Nanobody recognition of a helical face on a HEAT repeat protein from Bacteroidota

The surface that the binder covers is a ridge of helices on a HEAT repeat domain-containing protein from Bacteroidota, with a greasy patch at its center and charged side chains around it. HEAT repeats are pairs of helices stacked side by side, and they commonly serve as docking surfaces for other proteins. The binder is a nanobody, a single antibody domain that reaches its target mainly through three loops, CDR1, CDR2 and CDR3. No binding was measured here: every structure and every outcome below is a computed prediction.

Target sequence: MTKAESIKKLLHSNVKEQIVEGLKEFEQHRFVELIPELLHLYEQNDDDINRIIIFLLTNMKQKNGVDILVQSLKTLSSLNKHPELIRVCWENGLNYSSYLDFFAELFTQSSYEIALEAFTVIEENIENANQQQVEACIKVLQNAENNISPMLQSLYKELMLLLEHRINSY

Starting nanobody sequence: QVQLVESGGGLVQAGGSLRLSCAASRSRLSDYDVGWYRQAPGKQRELVADISRGGSTNYADSVKGRFTIARDNAKNTAYLQMNSLKPEDTAVYYCNAALDRDTGFGLWGQGTQVTVSS

Backbone model:
Amino acid sequence: MTKAESIKKLLHSNVKEQIVEGLKEFEQHRFVELIPELLHLYEQNDDDINRIIIFLLTNMKQKNGVDILVQSLKTLSSLNKHPELIRVCWENGLNYSSYLDFFAELFTQSSYEIALEAFTVIEENIENANQQQVEACIKVLQNAENNISPMLQSLYKELMLLLEHRINSY
Amino acid sequence: QVQLVESGGGLVQAGGSLRLSCAASRSRLSDYDVGWYRQAPGKQRELVADISRGGSTNYADSVKGRFTIARDNAKNTAYLQMNSLKPEDTAVYYCNAALDRDTGFGLWGQGTQVTVSS
Repeated sequence: MTKAESIKKLLHSNVKEQIVEGLKEFEQHRFVELIPELLHLYEQNDDDINRIIIFLLTNMKQKNGVDILVQSLKTLSSLNKHPELIRVCWENGLNYSSYLDFFAELFTQSSYEIALEAFTVIEENIENANQQQVEACIKVLQNAENNISPMLQSLYKELMLLLEHRINSY
Repeated sequence: QVQLVESGGGLVQAGGSLRLSCAASRSRLSDYDVGWYRQAPGKQRELVADISRGGSTNYADSVKGRFTIARDNAKNTAYLQMNSLKPEDTAVYYCNAALDRDTGFGLWGQGTQVTVSS
């Protein structure tokens, strides 16, 4: 049994102490292929376990974990209830510039709290983005313009100004 | 990147005071219980004081009445006020932000030296 398989077995336990041990082993080994398992566990809604998962994802340093994390977030049906999972994406300091369009979609489709976190991810990553990535982000926002919640109108204008300023700098 | 930064250490005469600060840059300190630990050369690291996220404080017997721990969640900072310092308080002081004390998850600072001369 590989170390990753043994960690996965612990995370699937019905015993909270074994789940916590699996999370400690994850912290030590940082196998990014187990990130989907963390998000599956997150949906079990144990507050103590979920605080640990947020801690682990916020302190993730592996650049190759970005794609896996974003793909896991895209499949999470409850994402709109968890602004803290979006906050991870700007708190951990990794490069999300390839996903600005995804965060723009979240911005347009969500509550103010989710939209503010998505805005912050875009803002923190815009200097790392290439022209095509910024253009794709603008297109998502423009396509949603007539459906933007009144509560988000001021933030939408601020985001468009940020992106338009960046476009002019290429 | 360093998530906890201690400051305020230094050299001080016996009977003097120092105020240590622990600032978090990427984590919300309000999510953690904060503790100050110290380690003198050749000794085990020991808990000096802690403050829960709810504000409850605890102190080691050796520092009760002399040290005060506080937190300012709006500034994302915790403090250790150290009064009536003694040479035996000489140590490296570490800030710890504990997510859950029973599981051991948390953040550690790199430490700040406190030296109390006689």

Residues are numbered sequentially along each chain. In the starting model, the target's patch centers on Phe55, with Leu23, Ile52 and Leu56 nearby, and is bordered by Lys24, Glu27 and Arg51. The binder's Phe105, in CDR3, covers most of it. Leu99 and Leu107, also in CDR3, and Tyr32, in CDR1, press against Phe55 as well. Further out, the side chain of the binder's Arg26 hydrogen-bonds to the backbone of the target's Trp90 and Glu91. Two binder arginines sit near like charges: Arg28 near Arg87, and Arg53 near Arg51.

Trial 1 tested L107P in CDR3. Predicted affinity decreased sharply, and the template stayed as it was. Leu107 had rested on the target's Phe55, whereas the proline variant gave no reliable model of the complex. Proline's rigid ring restricts the backbone, which may have disturbed the loop.

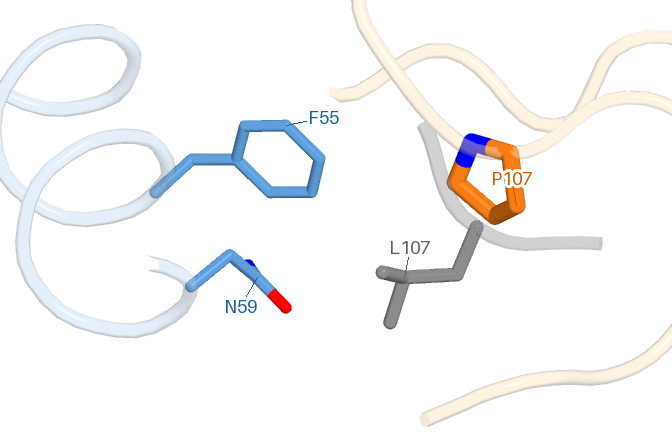
Close-up of L107P, with the old side chain in gray, the new one in orange and the target's Phe55 and Asn59 in blue. Each close-up shows one of several predicted models, with close polar atoms joined by dashes; only those that persist from model to model count as bonds in the text.

Trial 2 combined R26Y in CDR1 with L99F in CDR3. The pair underperformed the template in silico, so it was not kept. Arg26 had held the backbone of Trp90 and Glu91, while Leu99 had lain against Arg51, Ile52 and Phe55 and made a backbone hydrogen bond to Arg51. Neither new side chain could be placed with confidence. Loss of the positive charge beside Glu91 is one plausible cause, but the two effects cannot be separated.

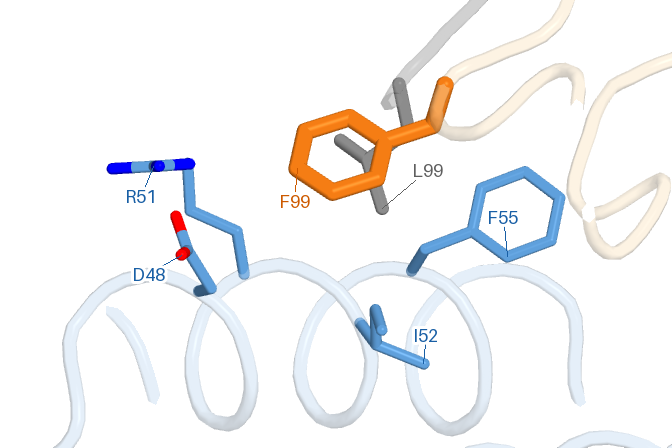
Close-up of L99F, with the target's Asp48, Arg51, Ile52 and Phe55.

Trial 3 paired Y32I in CDR1 with R53F in CDR2. It was strongly disfavored by the calculation, and the template was retained. Tyr32 had stacked its bulk against Phe55, and Arg53 had sat near the like-charged Arg51. No dependable arrangement emerged for the variant. Isoleucine is greasy but not aromatic, so the lost ring may have mattered; the share due to R53F is unknown.

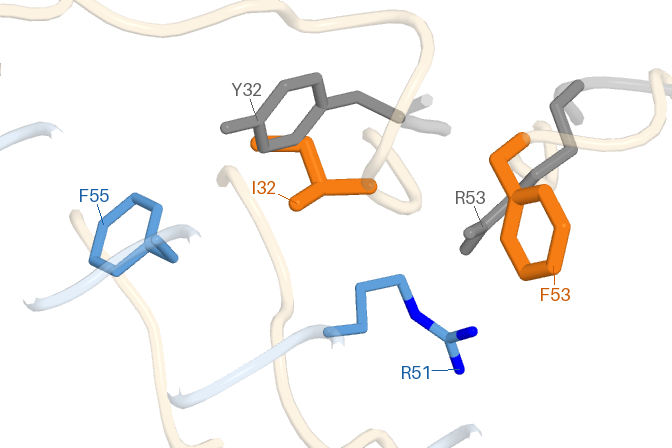
Close-up of Y32I and R53F, with the target's Arg51 and Phe55.

Trial 4 joined L99F to T103S, both in CDR3. The variant came out far behind in the prediction and was dropped. In the template, Thr103 touched Val20 and made a backbone hydrogen bond to Lys24, while Leu99 kept its contacts with Arg51, Ile52 and Phe55. Threonine to serine is a small change, and the contacts do not explain so large a drop.

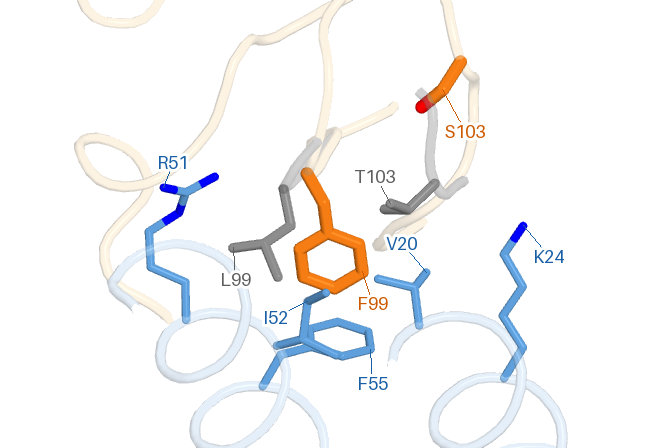
Close-up of L99F and T103S, the variant laid onto the earlier design's pose, with the target's Val20, Lys24, Arg51, Ile52 and Phe55.

Trial 5 introduced G106S in CDR3. It outperformed the template in silico and became the new template. Both glycine and serine made only marginal contact with Phe55, and Thr103 even lost its contact with Val20, so the gain does not come from added contacts. Serine is less flexible than glycine, which may have steadied the loop.

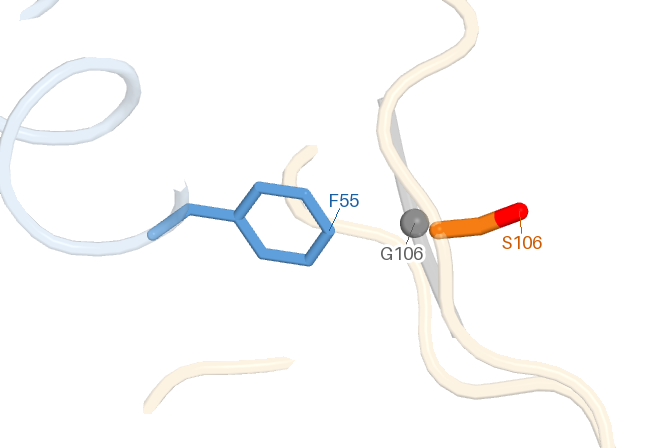
Close-up of G106S, with the target's Phe55.

Trial 6 placed R53K in CDR2 alongside L99Y in CDR3. By the model, this variant was much less likely to bind, and the template held. Lysine preserves the positive charge near Arg51, while tyrosine brings a polar hydroxyl to a site where leucine had met Ile52 and Phe55. That polarity may suit the greasy neighbors poorly, though the model found no settled position for either residue and the pair was not split.

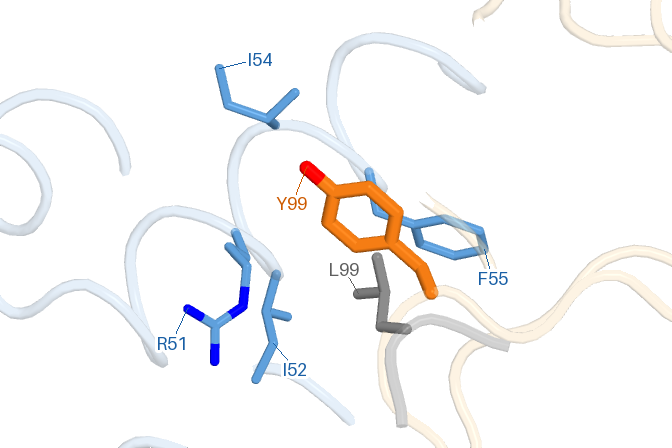
Close-up of L99Y, with the target's Arg51, Ile52, Ile54 and Phe55.

Trial 7 changed CDR1 twice, with R26T and Y32P. Predicted affinity fell by a wide margin, leaving the template unchanged. Arg26 had lain along Glu91 and Gly93, and Tyr32 against Phe55; the variant's own contacts remained unresolved. Threonine is short and uncharged, and proline has no aromatic ring, so both replacements probably gave up useful chemistry.

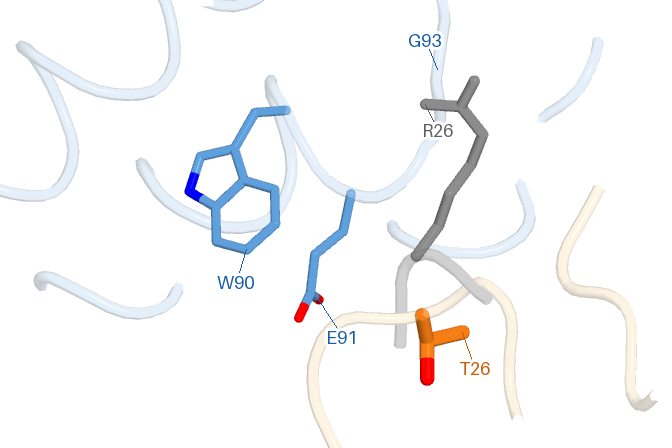
Close-up of R26T, the variant laid onto the earlier design's pose, with the target's Trp90, Glu91 and Gly93.

Trial 8 brought L99K and S106P together in CDR3. The calculation disfavored them heavily, and they were not carried forward. Leu99 had contacted Arg51, Ile52 and Phe55, and Ser106 had just reached Phe55. The variant yielded no trustworthy pose. Lysine would put a positive charge near Arg51, a likely source of repulsion, although the proline may also have contributed.

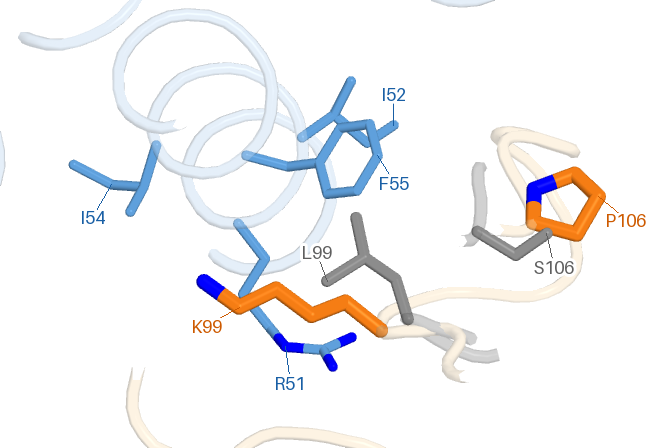
Close-up of L99K and S106P, the variant laid onto the earlier design's pose, with the target's Arg51, Ile52, Ile54 and Phe55.

Trial 9 returned to position 107 with L107A. This time the variant came out ahead in the prediction and became the template. Alanine gave up leucine's contact with Phe55, but the binder's first residue, Gln1, now formed backbone-to-backbone hydrogen bonds with Thr58 and Glu91 and lay against Asn59. The smaller side chain may have let the binder settle differently. Since losing the leucine was tolerated here, the failure of L107P probably reflects proline itself.

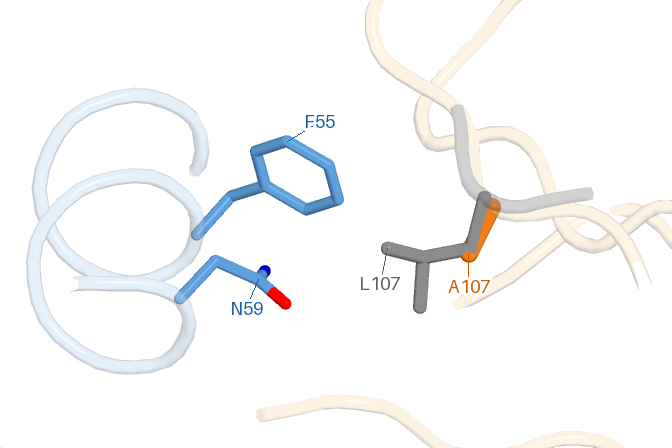
Close-up of L107A, with the target's Phe55 and Asn59.

Trial 10 put histidine at two arginine positions, with R26H in CDR1 and R53H in CDR2. The variant trailed the template by a large margin in silico and was set aside. In this template, Arg26 hydrogen-bonded to the backbone of Trp90, lay on Glu91 and formed a salt bridge with Glu124. Histidine is shorter and mostly uncharged near neutral pH, so it is a weak substitute for that role. The model gave no firm contacts for either histidine.

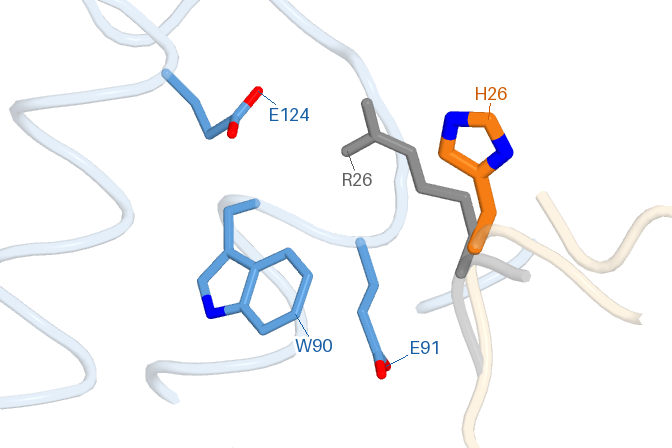
Close-up of R26H, with the target's Trp90, Glu91 and Glu124.

Trial 11 combined R28Q in CDR1 with L99R in CDR3. It was judged much less likely to bind, by the model, and the template stood. R28Q removes a like charge beside Arg87, which might be expected to help, but L99R adds one beside Arg51 in place of a greasy contact. The second change may have outweighed the first, though no clear pose was available to confirm it.

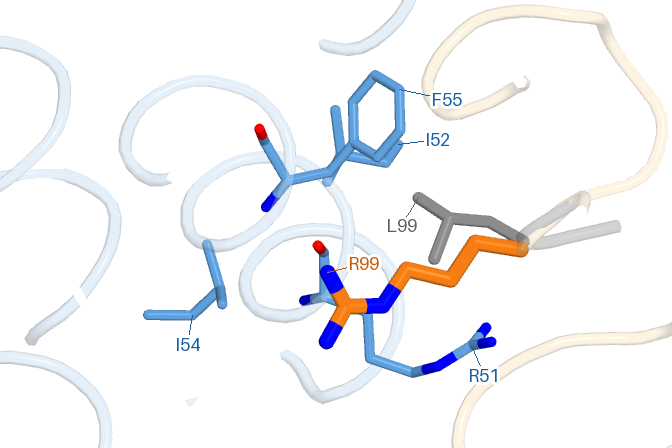
Close-up of L99R, the variant laid onto the earlier design's pose, with the target's Arg51, Ile52, Ile54 and Phe55.

Trial 12 altered neighboring CDR3 positions with T103L and G104N. The pair was favored by the calculation and became the template. Thr103's backbone hydrogen bond to Lys24 disappeared, while Asn104 gained contact with that same lysine, where a polar side chain is a reasonable fit. Backbone hydrogen bonds from Asp31 and Leu99 to Arg51 were also lost, so the contacts explain the gain only in part.

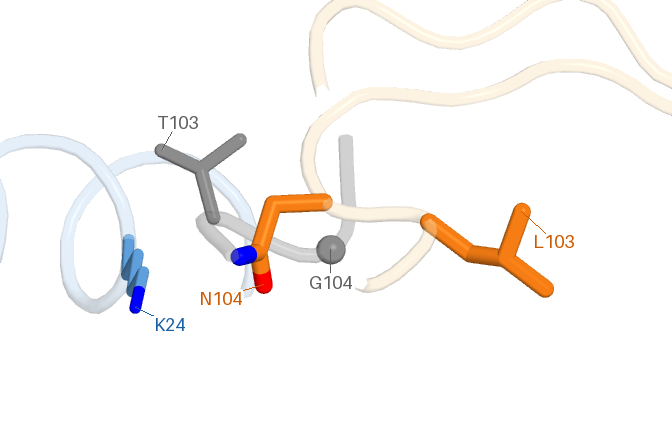
Close-up of T103L and G104N, the old binder laid onto the new pose, with the target's Lys24.

Trial 13 tested R26Y with S27P in CDR1. Predicted affinity decreased greatly, and the template was kept. Here the variant's contacts could be read: Tyr26 still covered Trp90 and Glu91, but the hydrogen bond to Trp90's backbone and the salt bridge to Glu124 were gone. Pro27, like Ser27, only grazed Glu91. New contacts from Val2 to Phe55 and from Asp31 to Arg51 did not compensate, and Gln1 lost its contact with Asn59. The missing positive charge is the likeliest explanation, though S27P may share the blame.

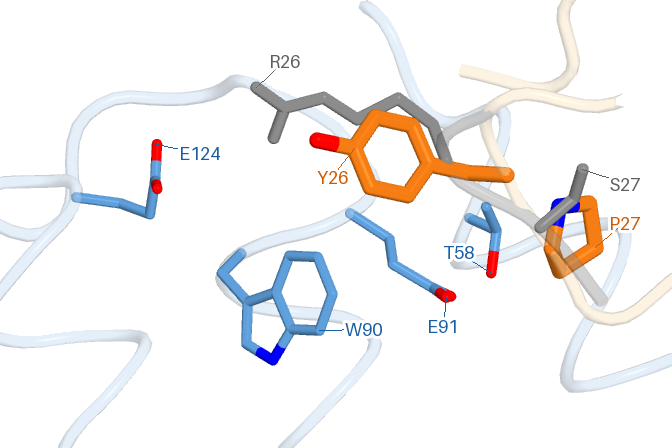
Close-up of R26Y and S27P, with the target's Thr58, Trp90, Glu91 and Glu124.

Trial 14 coupled R53I in CDR2 with S106G in CDR3, the latter undoing an earlier substitution. The result was far behind the template in the prediction, and neither change was adopted. Arg53 had rested on Arg51 despite the matching charge, and Ser106 had sat at the edge of Phe55. Removing a like charge might have been expected to help, so the contacts do not account for the drop.

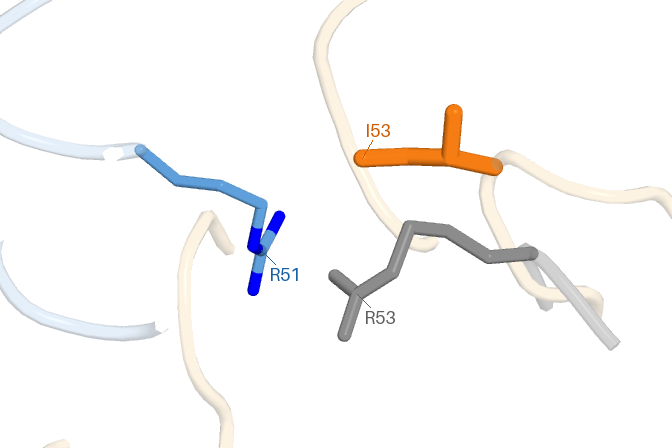
Close-up of R53I, with the target's Arg51.

Trial 15 made the conservative substitution S52T in CDR2. Predicted affinity was essentially unchanged, and the template remained in place. Neither serine nor threonine made lasting contact with the target, which fits the flat result.

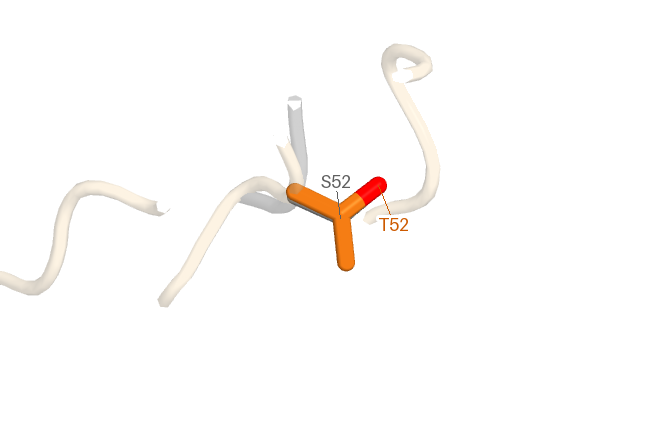
Close-up of S52T, where no target residue is close enough to be drawn.

Trial 16 paired D33L in CDR1 with L99F in CDR3. The variant outperformed the template in silico and replaced it. Leu99 had touched Arg51 and Ile52; Phe99 kept both and added Asp48, perhaps because its ring is larger. Asp31 regained its backbone hydrogen bond to Arg51. Neither Asp33 nor Leu33 contacted the target steadily, so any contribution from D33L is unexplained. L99F had failed in two earlier pairings, so its value appears to depend on its surroundings.

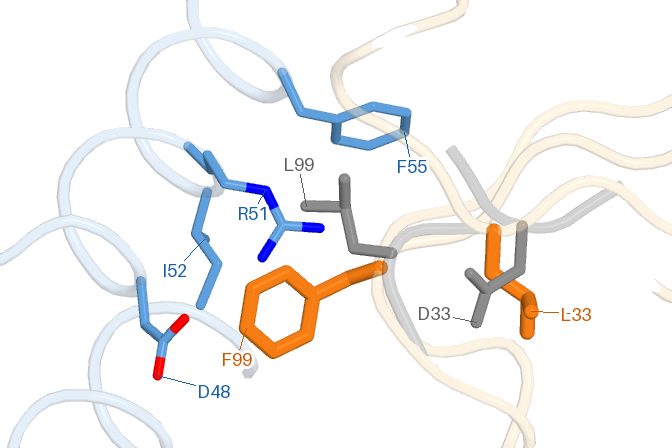
Close-up of L99F and D33L, with the target's Asp48, Arg51, Ile52 and Phe55.

That variant was the best design overall, and it was predicted to bind far better than the starting nanobody. It carries D33L, L99F, T103L, G104N, G106S and L107A.

Final nanobody sequence: QVQLVESGGGLVQAGGSLRLSCAASRSRLSDYLVGWYRQAPGKQRELVADISRGGSTNYADSVKGRFTIARDNAKNTAYLQMNSLKPEDTAVYYCNAAFDRDLNFSAWGQGTQVTVSS

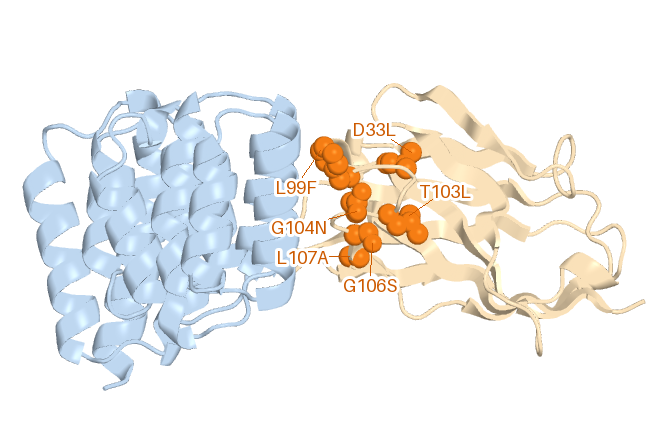
The whole final complex, with the target in pale blue, the binder in pale orange and the side chains that differ from the start as orange spheres.

Taken together, the predictions favor a binder that fills the greasy patch around the target's Phe55 and anchors itself to the acidic edge beside it. At the center, Phe105 spans Leu23, Lys24, Glu27, Ile52, Phe55 and Leu56; it was never varied, so its importance is inferred from its contacts alone. Position 99 calls for a greasy side chain. Phenylalanine was best in the final setting, while tyrosine, lysine and arginine all fell far behind, each alongside another change. Position 32 appears to want its aromatic tyrosine against Phe55.

At the edge, position 26 calls for arginine, which reaches Trp90, Glu91 and Glu124. Tyrosine, threonine and histidine all lost there, though always with a partner substitution. Arg53 is also best left alone: four replacements failed in pairs, despite the like charge of Arg51 nearby. Gln1 helps through its backbone, bonding to Thr58 and Glu91.

In the rest of CDR3, small side chains are favored at two positions: serine at 106 and alanine at 107, each supported by a trial of its own. Leucine at 103 and asparagine at 104 were favored only as a pair. The main things to avoid are added positive charge near Arg51, loss of the positive charge facing Glu91 and Glu124, and proline in the contact loops. The case against proline is clearest at position 107, where it was tested alone.